# Side-chain replacements in a nanobody against NfuA

The target was the Fe/S biogenesis protein NfuA from Eubacteriales, or possibly one domain of it.

Target sequence: MNVEQRIEAILEEKVRPMLRSHGGEVRLDGYADGVVSVELLGACSGCPSADLSTRGMIEDILRAEVPEVTSVELTQAVDPELLAFARKLLGHETD

Starting nanobody (VHH), 113 residues: EVQLVESGGGVVQPGGSLRLSCVASRIISEDSLFAWYRQTPGNQRDWLATISGEGITAYADSVKGRFTVSRDNAKNTVYLQMNSLRPEDTALYYCRDYDTGYWGQGTLVTVSS

Predicted starting complex, target first:
Amino acid sequence: MNVEQRIEAILEEKVRPMLRSHGGEVRLDGYADGVVSVELLGACSGCPSADLSTRGMIEDILRAEVPEVTSVELTQAVDPELLAFARKLLGHETD
Amino acid sequence: EVQLVESGGGVVQPGGSLRLSCVASRIISEDSLFAWYRQTPGNQRDWLATISGEGITAYADSVKGRFTVSRDNAKNTVYLQMNSLRPEDTALYYCRDYDTGYWGQGTLVTVSS
């Protein structure tokens, strides 16, 4: 498996069960030069202290299990439904 | 300031068992995330196990099946049960409170005949 596939496997085995118990989720956005980009989703996403704690846990787990990983960063994705709702209010809805 | 206190380390023969404790100074809850790490001289701290407030656990492959993390929220304590210990498990063991970012001072485990 390549590095990204190994990261995905570790997230599924060792991270997602804990996140899903609280209604949360993580998406792998990418990997480059030792840096893993992830997006936190669901009930616990968007809270700065919880996001930082979760980022730290993911980083520690990935560095222990995937030697190529040096750091994890959060990508701040706008909720697609929230974005669509905001566009509708601003008159950008095409129907 | 001391927010976490590890204890239970010691000297044990290969194949032996130890139970480490980590006592938190704050009340731990369903949202609390704790982990155990270990470190040998000249190396980075290695993640070993994580436990959520609801008791969901994950383990590094190197210790899976031999180590068990648990918690007793009433005692503000997280435990690491270590079985089938090997010389390569010799290290300083730390717990970490992910909510505060604090580390304990560590407790030394030596596995030697």
């Amino acid at each position: 498996m390549n590095v990204e596939q190994r990261i995905e496997a570790i997230l599924e085995e060792k991270v997602r069960p804990m996140l899903r118990s609280h209604g949360g989720e993580v998406r792998l956005d990418g990997y480059a030069d030792g840096v893993v980009s992830v997006e936190l989703l669901g009930a616990c996403s968007g809270c700065p202290s919880a996001d930082l704690s979760t980022r730290g846990m993911i980083e520690d787990i990935l560095r222990a299990e995937v030697p190529e990983v040096t750091s994890v960063e959060l990508t701040q994705a706008v909720d697609p439904e929230l974005l669509a709702f905001a566009r509708k209010l601003l008159g950008h809805e095409t129907d | 300031e001391v927010q976490l206190v590890e204890s239970g380390g010691g000297v044990v023969q290969p194949g032996g068992s130890l139970r480490l404790s980590c006592v938190a100074s704050r009340i731990i809850s369903e949202d609390s995330l704790f982990a155990w790490y270990r470190q040998t001289p000249g190396n980075q701290r290695d993640w070993l196990a994580t436990i959520s407030g609801e008791g969901i656990t994950a383990y590094a492959d190197s210790v899976k099946g031999r180590f068990t993390v648990s918690r007793d929220n009433a005692k503000n304590t997280v435990y690491l049960q270590m079985n089938s210990l090997r010389p390569e498990d010799t290290a300083l063991y730390y717990c970490r409170d992910y909510d505060t970012g604090y580390w304990g001072q560590g407790t030394l485990v030596t596995v030697s005949s």

The site was helical and had two parts. One ran from target Glu13 and Lys14 through Pro17 and Met18 to Ser21 and His22. The other ran from target Ser53 to Glu65, with nonpolar Met57, Ile61 and Ala64 beside acidic Asp60. Residues are numbered sequentially along each chain, without an antibody numbering scheme.

All structures and binding outcomes here were predicted, and none was measured. Each round was compared with the baseline, the best design up to that point.

## Round 1: D31N, T50D, S52T and R96E

After D31N, T50D, S52T and R96E, the binder was predicted to bind far more loosely, and it had no reliable pose. In CDR2, binder Thr50 had rested against target Met18 and Met57, an unfavorable setting for a carboxylate. In CDR3, R96E put an acid where arginine had formed a salt bridge with target Asp60. Either charge could explain the loss, although neither was tested alone. Binder Asp31 had only grazed target His22, and Ser52 had no steady partner.

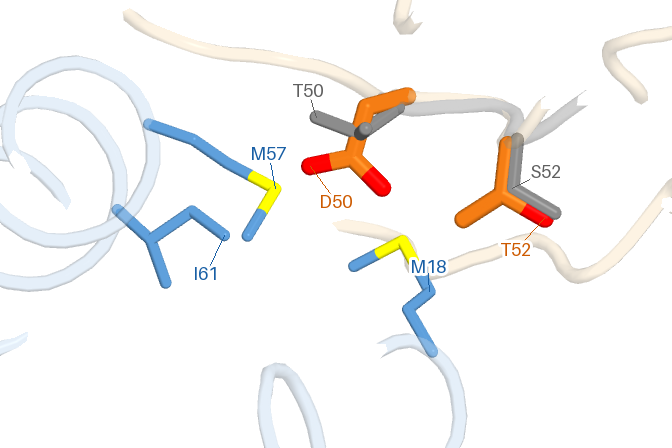
T50D and S52T overlaid on the earlier pose near target Met18, Met57 and Ile61, with old side chains in gray, new ones in orange and target residues in blue. Here and below, any dashes link polar atoms that lie close in one sampled model; the discussion ignores those that don't recur across predictions.

## Round 2: L33S, T50L, S52I and Y59R

Predicted affinity for the L33S, T50L, S52I and Y59R variant fell sharply, again without a dependable pose. L33S removed a hydrophobic CDR1 side chain from target Met57, while T50L and S52I added bulk to CDR2. Y59R placed a positive charge at a position whose backbone had bonded to target Lys14. The effects could not be separated.

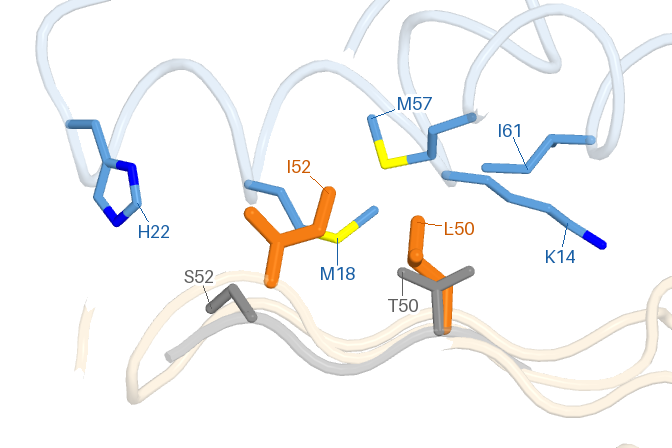
T50L and S52I overlaid on the earlier pose near target Lys14, Met18, His22, Met57 and Ile61.

## Round 3: T50I and R96V

T50I with R96V made predicted binding much weaker and left the pose uncertain. Isoleucine might seem suited to target Met18 and Met57, but it is larger than threonine and lacks the hydroxyl. Valine at binder position 96 could not keep the salt bridge to target Asp60. Either replacement may have been responsible.

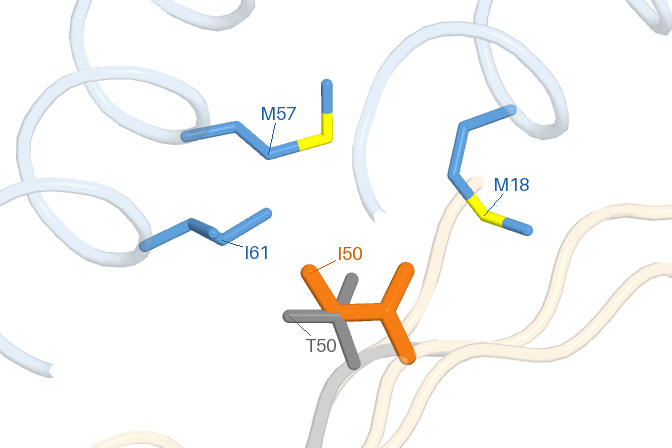
T50I with target Met18, Met57 and Ile61.

## Round 4: Y98L

With Y98L swapped in, the binder was expected to bind much like the baseline. Binder Tyr98 in CDR3 had lain against target Met57 and Asp60, hydrogen bonding to Asp60 and, through the backbone, to target Ser53. Leucine kept only the Met57 contact, and binder Glu54 lost its packing on target His22. Hydrophobic cover of Met57 may therefore have mattered more than these polar bonds. The starting design remained the baseline.

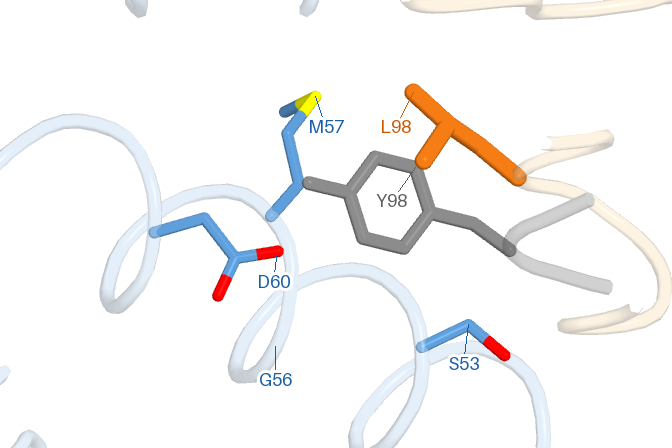
Y98L with target Ser53, Gly56, Met57 and Asp60.

## Round 5: S52E

After S52E, the computed affinity for the target was lower. Binder Ser52 had made no steady contact, whereas glutamate gained a hydrogen bond to target His22. However, neighboring binder Glu54 stopped packing against that histidine. The longer side chain may have competed with its neighbor, so that the new bond brought no net benefit.

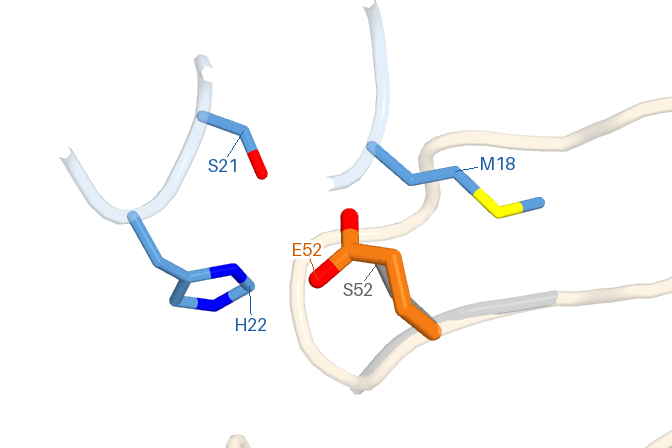
S52E near target Met18, Ser21 and His22, with the old binder overlaid on the new pose.

## Round 6: S52N and E54S

When modelled together, S52N and E54S appeared to enhance binding. Binder Asn52 packed against target Met18 and hydrogen bonded to both its backbone and target Ser21. Binder Glu54 had bonded to Ser21 and leaned on target His22, whereas Ser54 hydrogen bonded to His22. Short, neutral polar side chains seemed to share this patch well, though neither could be credited alone. This variant became the baseline.

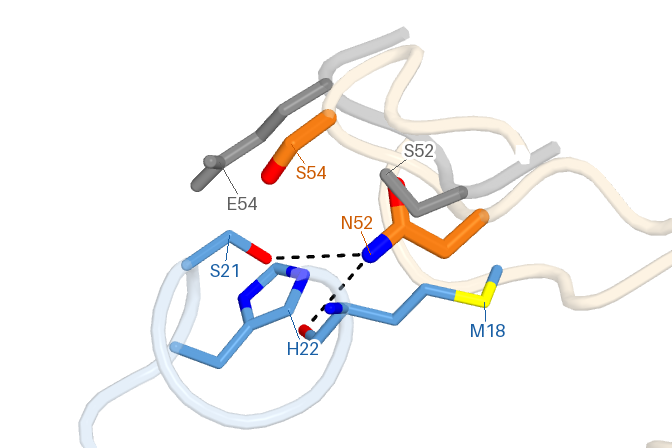
S52N and E54S with target Met18, Ser21 and His22.

## Round 7: I56V

After I56V, the binder was predicted to bind as before. Valine at this CDR2 position kept the packing on target Pro17 and Met18 and gave up isoleucine's contact with target Ser21. Either branched side chain apparently covered the nonpolar patch adequately. The baseline retained Ile56.

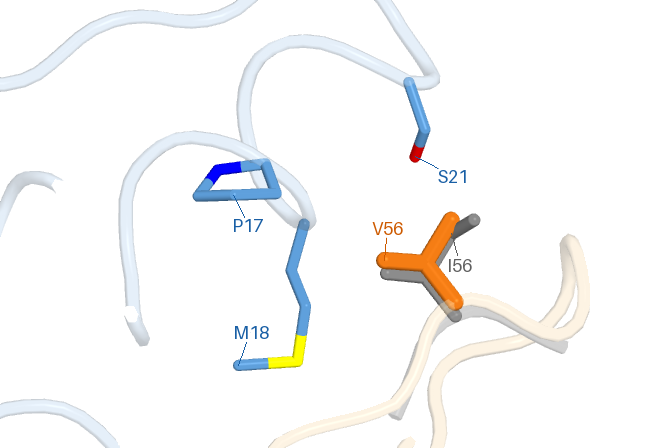
I56V with target Pro17, Met18 and Ser21.

## Round 8: Y59T

Predicted affinity for the Y59T variant went up. Both tyrosine and threonine at this CDR2 position made a backbone hydrogen bond to target Lys14. The only new feature was that binder Lys64 came close to Lys14, a like charge, so the contacts did not explain the gain. Y59T was carried forward.

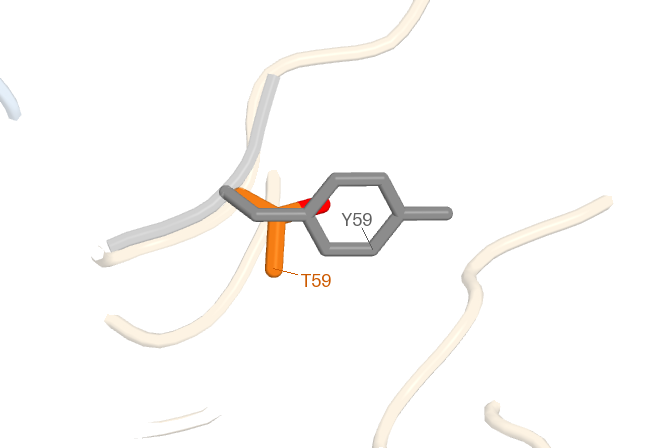
Y59T, with no target residue close enough to be drawn.

## Round 9: L33M, S54G, I56V and T59Y

L33M, S54G, I56V and T59Y together made predicted binding weaker. Binder Met33 still touched target Met57, and Val56 still covered target Pro17 and Met18. Glycine at position 54 lost the hydrogen bond to target His22, and binder Thr50 lost contact with Met57. T59Y also undid the previous round's gain, making it and S54G plausible causes. The baseline was unchanged.

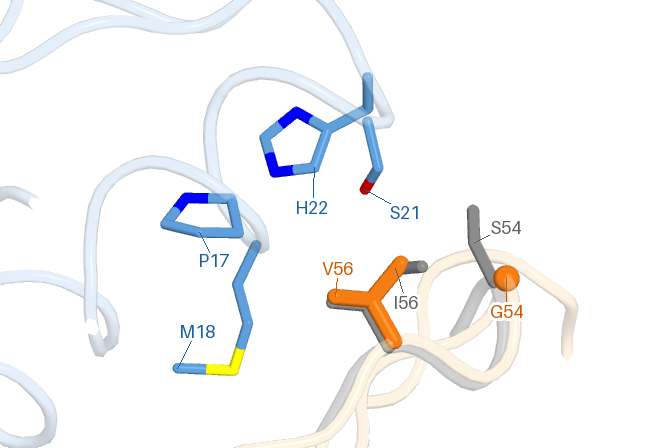
I56V and S54G with target Pro17, Met18, Ser21 and His22.

## Round 10: L33M, G55S, I56V and D99S

With L33M, G55S, I56V and D99S swapped in, the binder ended up stronger in the prediction. Binder Met33 kept leucine's contact with target Met57 and also reached target Ser53, while binder Thr50 came away from Met57. In CDR3, D99S reduced a hydrogen bond with Ser53 to a glancing contact. Binder position 55 still had no steady partner, and Val56 packed as isoleucine had. The reach of the flexible methionine may have helped, but it was not isolated. All four replacements entered the baseline.

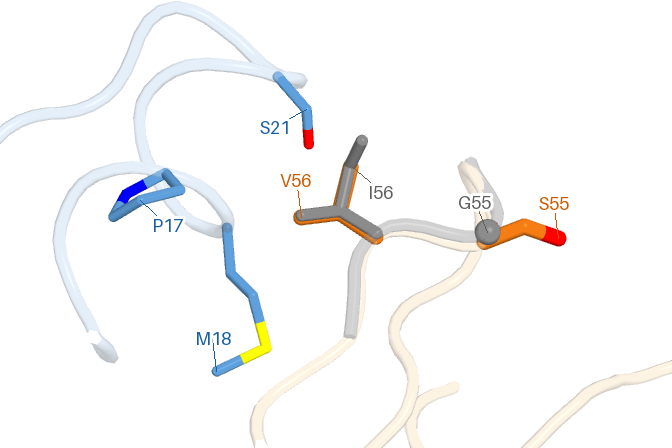
I56V and G55S with target Pro17, Met18 and Ser21.

## Round 11: T100V

After T100V, the computed affinity was about the same. Neither side chain at this CDR3 position made steady contact with the target, so exchanging a hydroxyl for a methyl group probably had little to act on. The baseline kept Thr100.

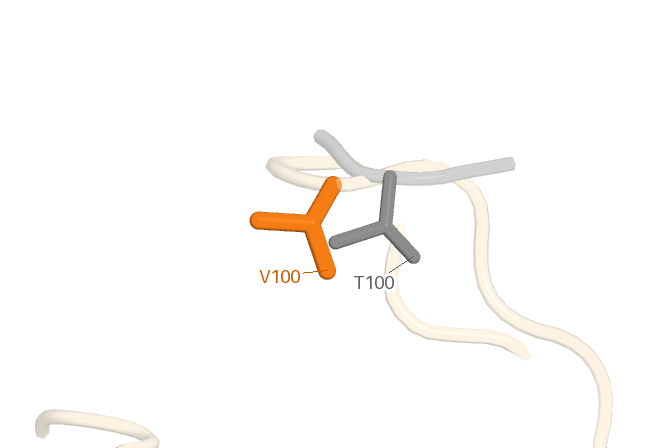
T100V, with no target residue near enough to be shown.

## Round 12: E30I and T100V

Modelled as a pair, E30I and T100V appeared to leave binding unaffected. Binder Glu30 in CDR1 had only brushed target His22, and neither Ile30 nor Val100 engaged the target. Added hydrophobicity away from the contact surface seemed to offer nothing, and neither replacement was kept.

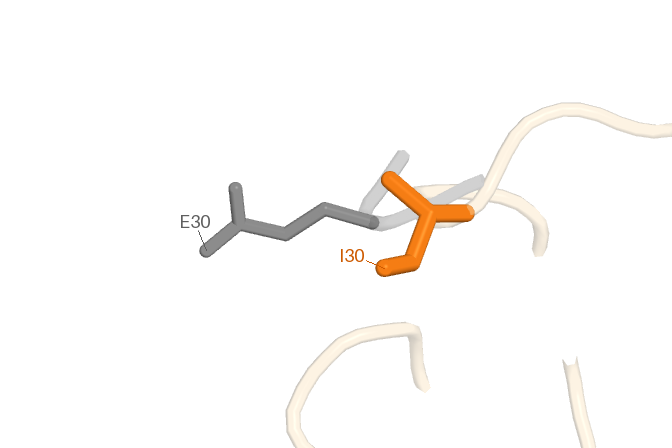
E30I, with the old binder overlaid on the new pose and no target residue within drawing range.

## Round 13: N52D, S54D, A58E and Y98R

After N52D, S54D, A58E and Y98R, the binder was predicted to bind far more loosely, with no credible pose. Aspartate at binder position 52 could not donate a side-chain hydrogen bond to the target Met18 backbone, and S54D altered the partner of target His22. A58E put an acid where alanine had fitted against target Lys14 and Met18, while Y98R replaced the ring over target Met57. The cost of burying several charges probably outweighed any pairing with target Lys14 or Asp60.

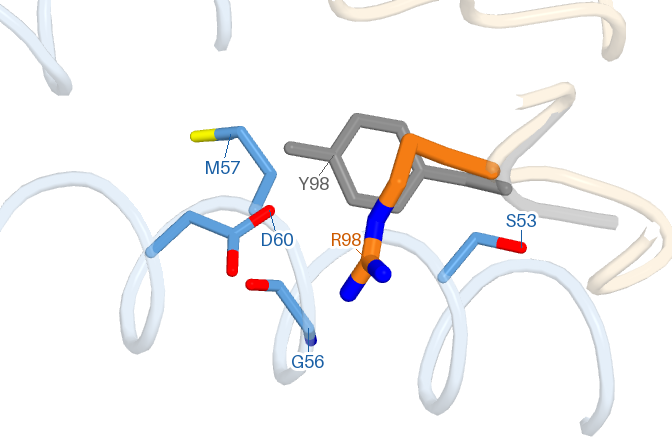
Y98R overlaid on the earlier pose near target Ser53, Gly56, Met57 and Asp60.

## Round 14: S32N

Predicted affinity for the S32N variant stayed about the same. This CDR1 position had no steady target contact before or after. The hydrogen bond from binder Ser54 to target His22 disappeared, suggesting that this bond was not essential by itself. The baseline kept Ser32.

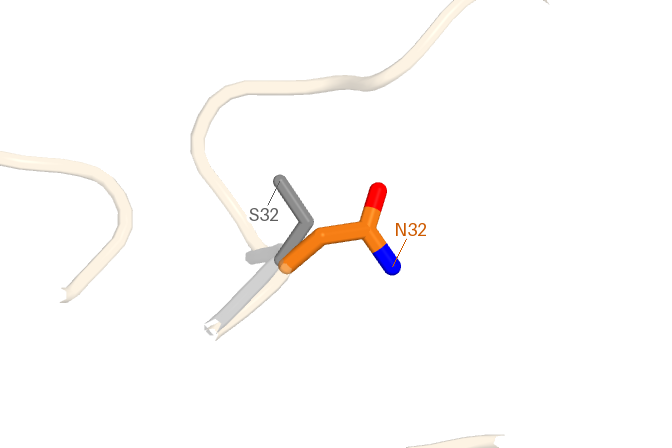
S32N, with the old binder overlaid on the new pose and no target residue close enough to be drawn.

## Round 15: T57D, T59A, Y98F and S99A

T57D, T59A, Y98F and S99A made modelled binding weaker. Binder Phe98 kept the backbone bond to target Ser53 and the packing on Met57, but lost its packing on Ser53, Gly56 and Asp60 and the hydrogen bond to Asp60. Binder Ala59 and Ala99 kept their predecessors' contacts. Binder positions 57 and 58 both came away from target Met18, although Thr50 regained target Met57 and Trp47 met target Glu65. Since Y98L had been tolerated earlier, the missing hydroxyl could not simply be blamed. The set was not retained.

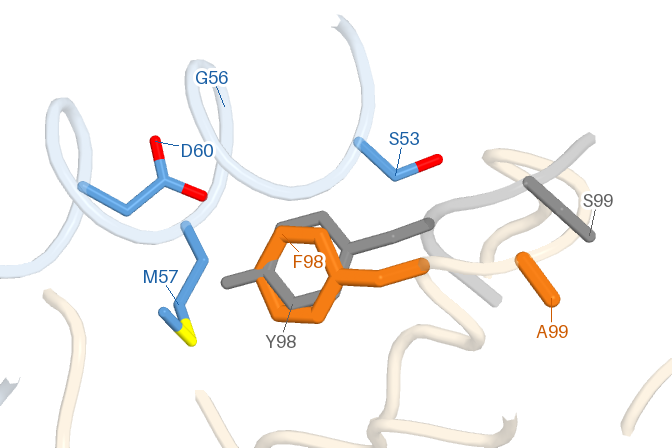
Y98F and S99A with target Ser53, Gly56, Met57 and Asp60.

## Round 16: T50W and N52Q

With T50W and N52Q swapped in, the binder ended up weaker by prediction. Binder Trp50 stayed on target Met18 and added a hydrogen bond to the target Lys14 backbone. Binder Gln52 kept the bond to target Ser21 but left Met18 for His22. Other contacts formed, including binder Met33 with Met18, but Met33 lost target Ser53, binder Ser54 lost His22 and binder Val56 lost Met18. The larger side chains appeared to disturb the close fit of CDR2, and the baseline stood.

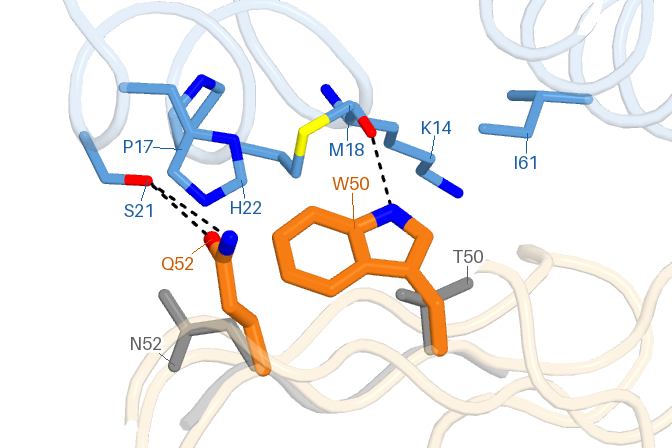
T50W and N52Q near target Lys14, Pro17, Met18, Ser21, His22 and Ile61, with the old binder overlaid on the new pose.

## Round 17: S32N and T100V

After S32N and T100V, the expected affinity was essentially the same. Neither binder position engaged the target, in agreement with the rounds that tested each alone. The pair was not carried forward.

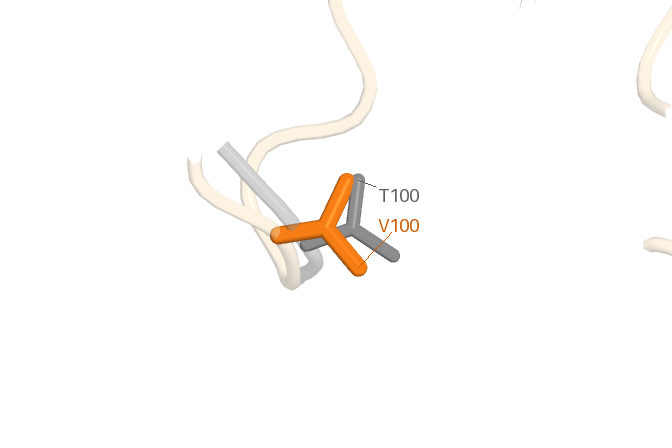
T100V, with no target residue in drawing range.

## Round 18: T50F, N52L, A58L and Y98N

In the model, T50F, N52L, A58L and Y98N appeared to impair binding severely, and no trustworthy pose emerged. Binder positions 50, 52 and 58 had all touched target Met18, so placing large hydrophobes there probably crowded it. Leu52 also lacked asparagine's hydrogen-bonding amide, and Asn98 offered little nonpolar surface to target Met57. The individual contributions were unresolved.

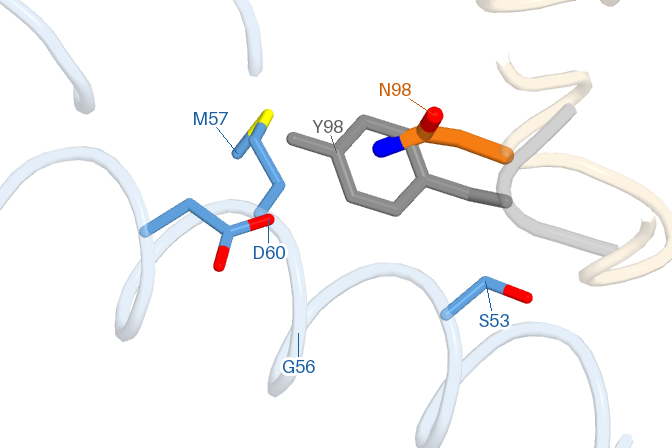
Y98N with target Ser53, Gly56, Met57 and Asp60.

## Round 19: E30D and R96K

After E30D and R96K, the binder was predicted to bind more loosely. Binder Arg96 had only marginal contact with target Asp60 in this baseline, and lysine restored a salt bridge there. Binder Trp47 also gained contact with target Glu65. However, binder Tyr98 lost its packing on target Ser53, and Asp30 lost glutamate's slight contact with target His22. These contacts did not clearly explain the decline, and the baseline was retained.

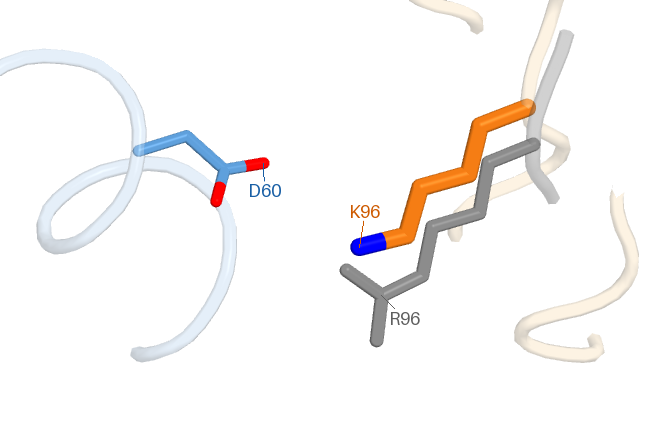
R96K with target Asp60.

## The final design

The best design was that of round 10, which carried L33M, S52N, E54S, G55S, I56V, Y59T and D99S. It was predicted to bind far better than the starting nanobody, with a confidently modelled interface.

Final sequence: EVQLVESGGGVVQPGGSLRLSCVASRIISEDSMFAWYRQTPGNQRDWLATINGSSVTATADSVKGRFTVSRDNAKNTVYLQMNSLRPEDTALYYCRDYSTGYWGQGTLVTVSS

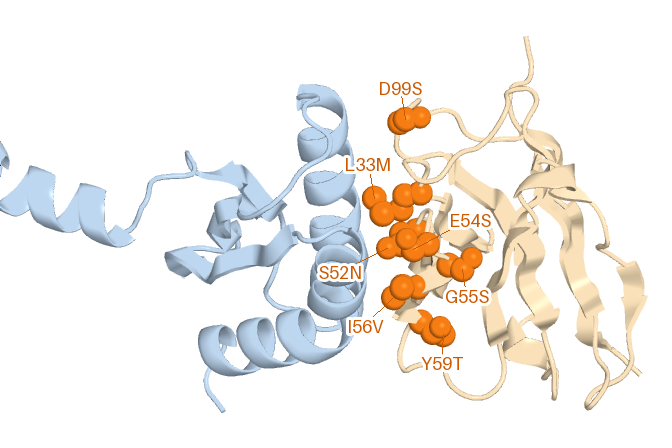
The final complex, with the target in pale blue, the binder in pale orange and side chains that differ from the start as orange spheres.

## What the predictions favored

Around target Pro17 and Met18, the predictions favored compact side chains: binder Thr50, Ala58 and valine or isoleucine at 56. Beside them, the short, neutral pair Asn52 and Ser54 supplied hydrogen bonds to the target Met18 backbone, Ser21 and His22. Threonine was preferred to tyrosine at binder position 59, whose backbone bonded to target Lys14.

Target Met57 was best served by hydrophobic cover from binder Met33 and Tyr98, with leucine tolerated at 98 in the starting design. The framework also carried part of the interface, although it was never varied. Binder Tyr37 hydrogen bonded to target Asp60, and Trp47 lay against target Asp60, Ile61 and Ala64. Binder Asp61 and Lys64 formed salt bridges with target Lys14 and Glu13, respectively.

The predictions disfavored added bulk or charge around target Met18, and every variant that replaced binder Thr50 or Arg96 fared worse, though always alongside other replacements. The replacements tried at binder positions 32 and 100, and isoleucine at 30, made little difference. A new hydrogen bond or salt bridge did not ensure better predicted binding when neighboring contacts were lost.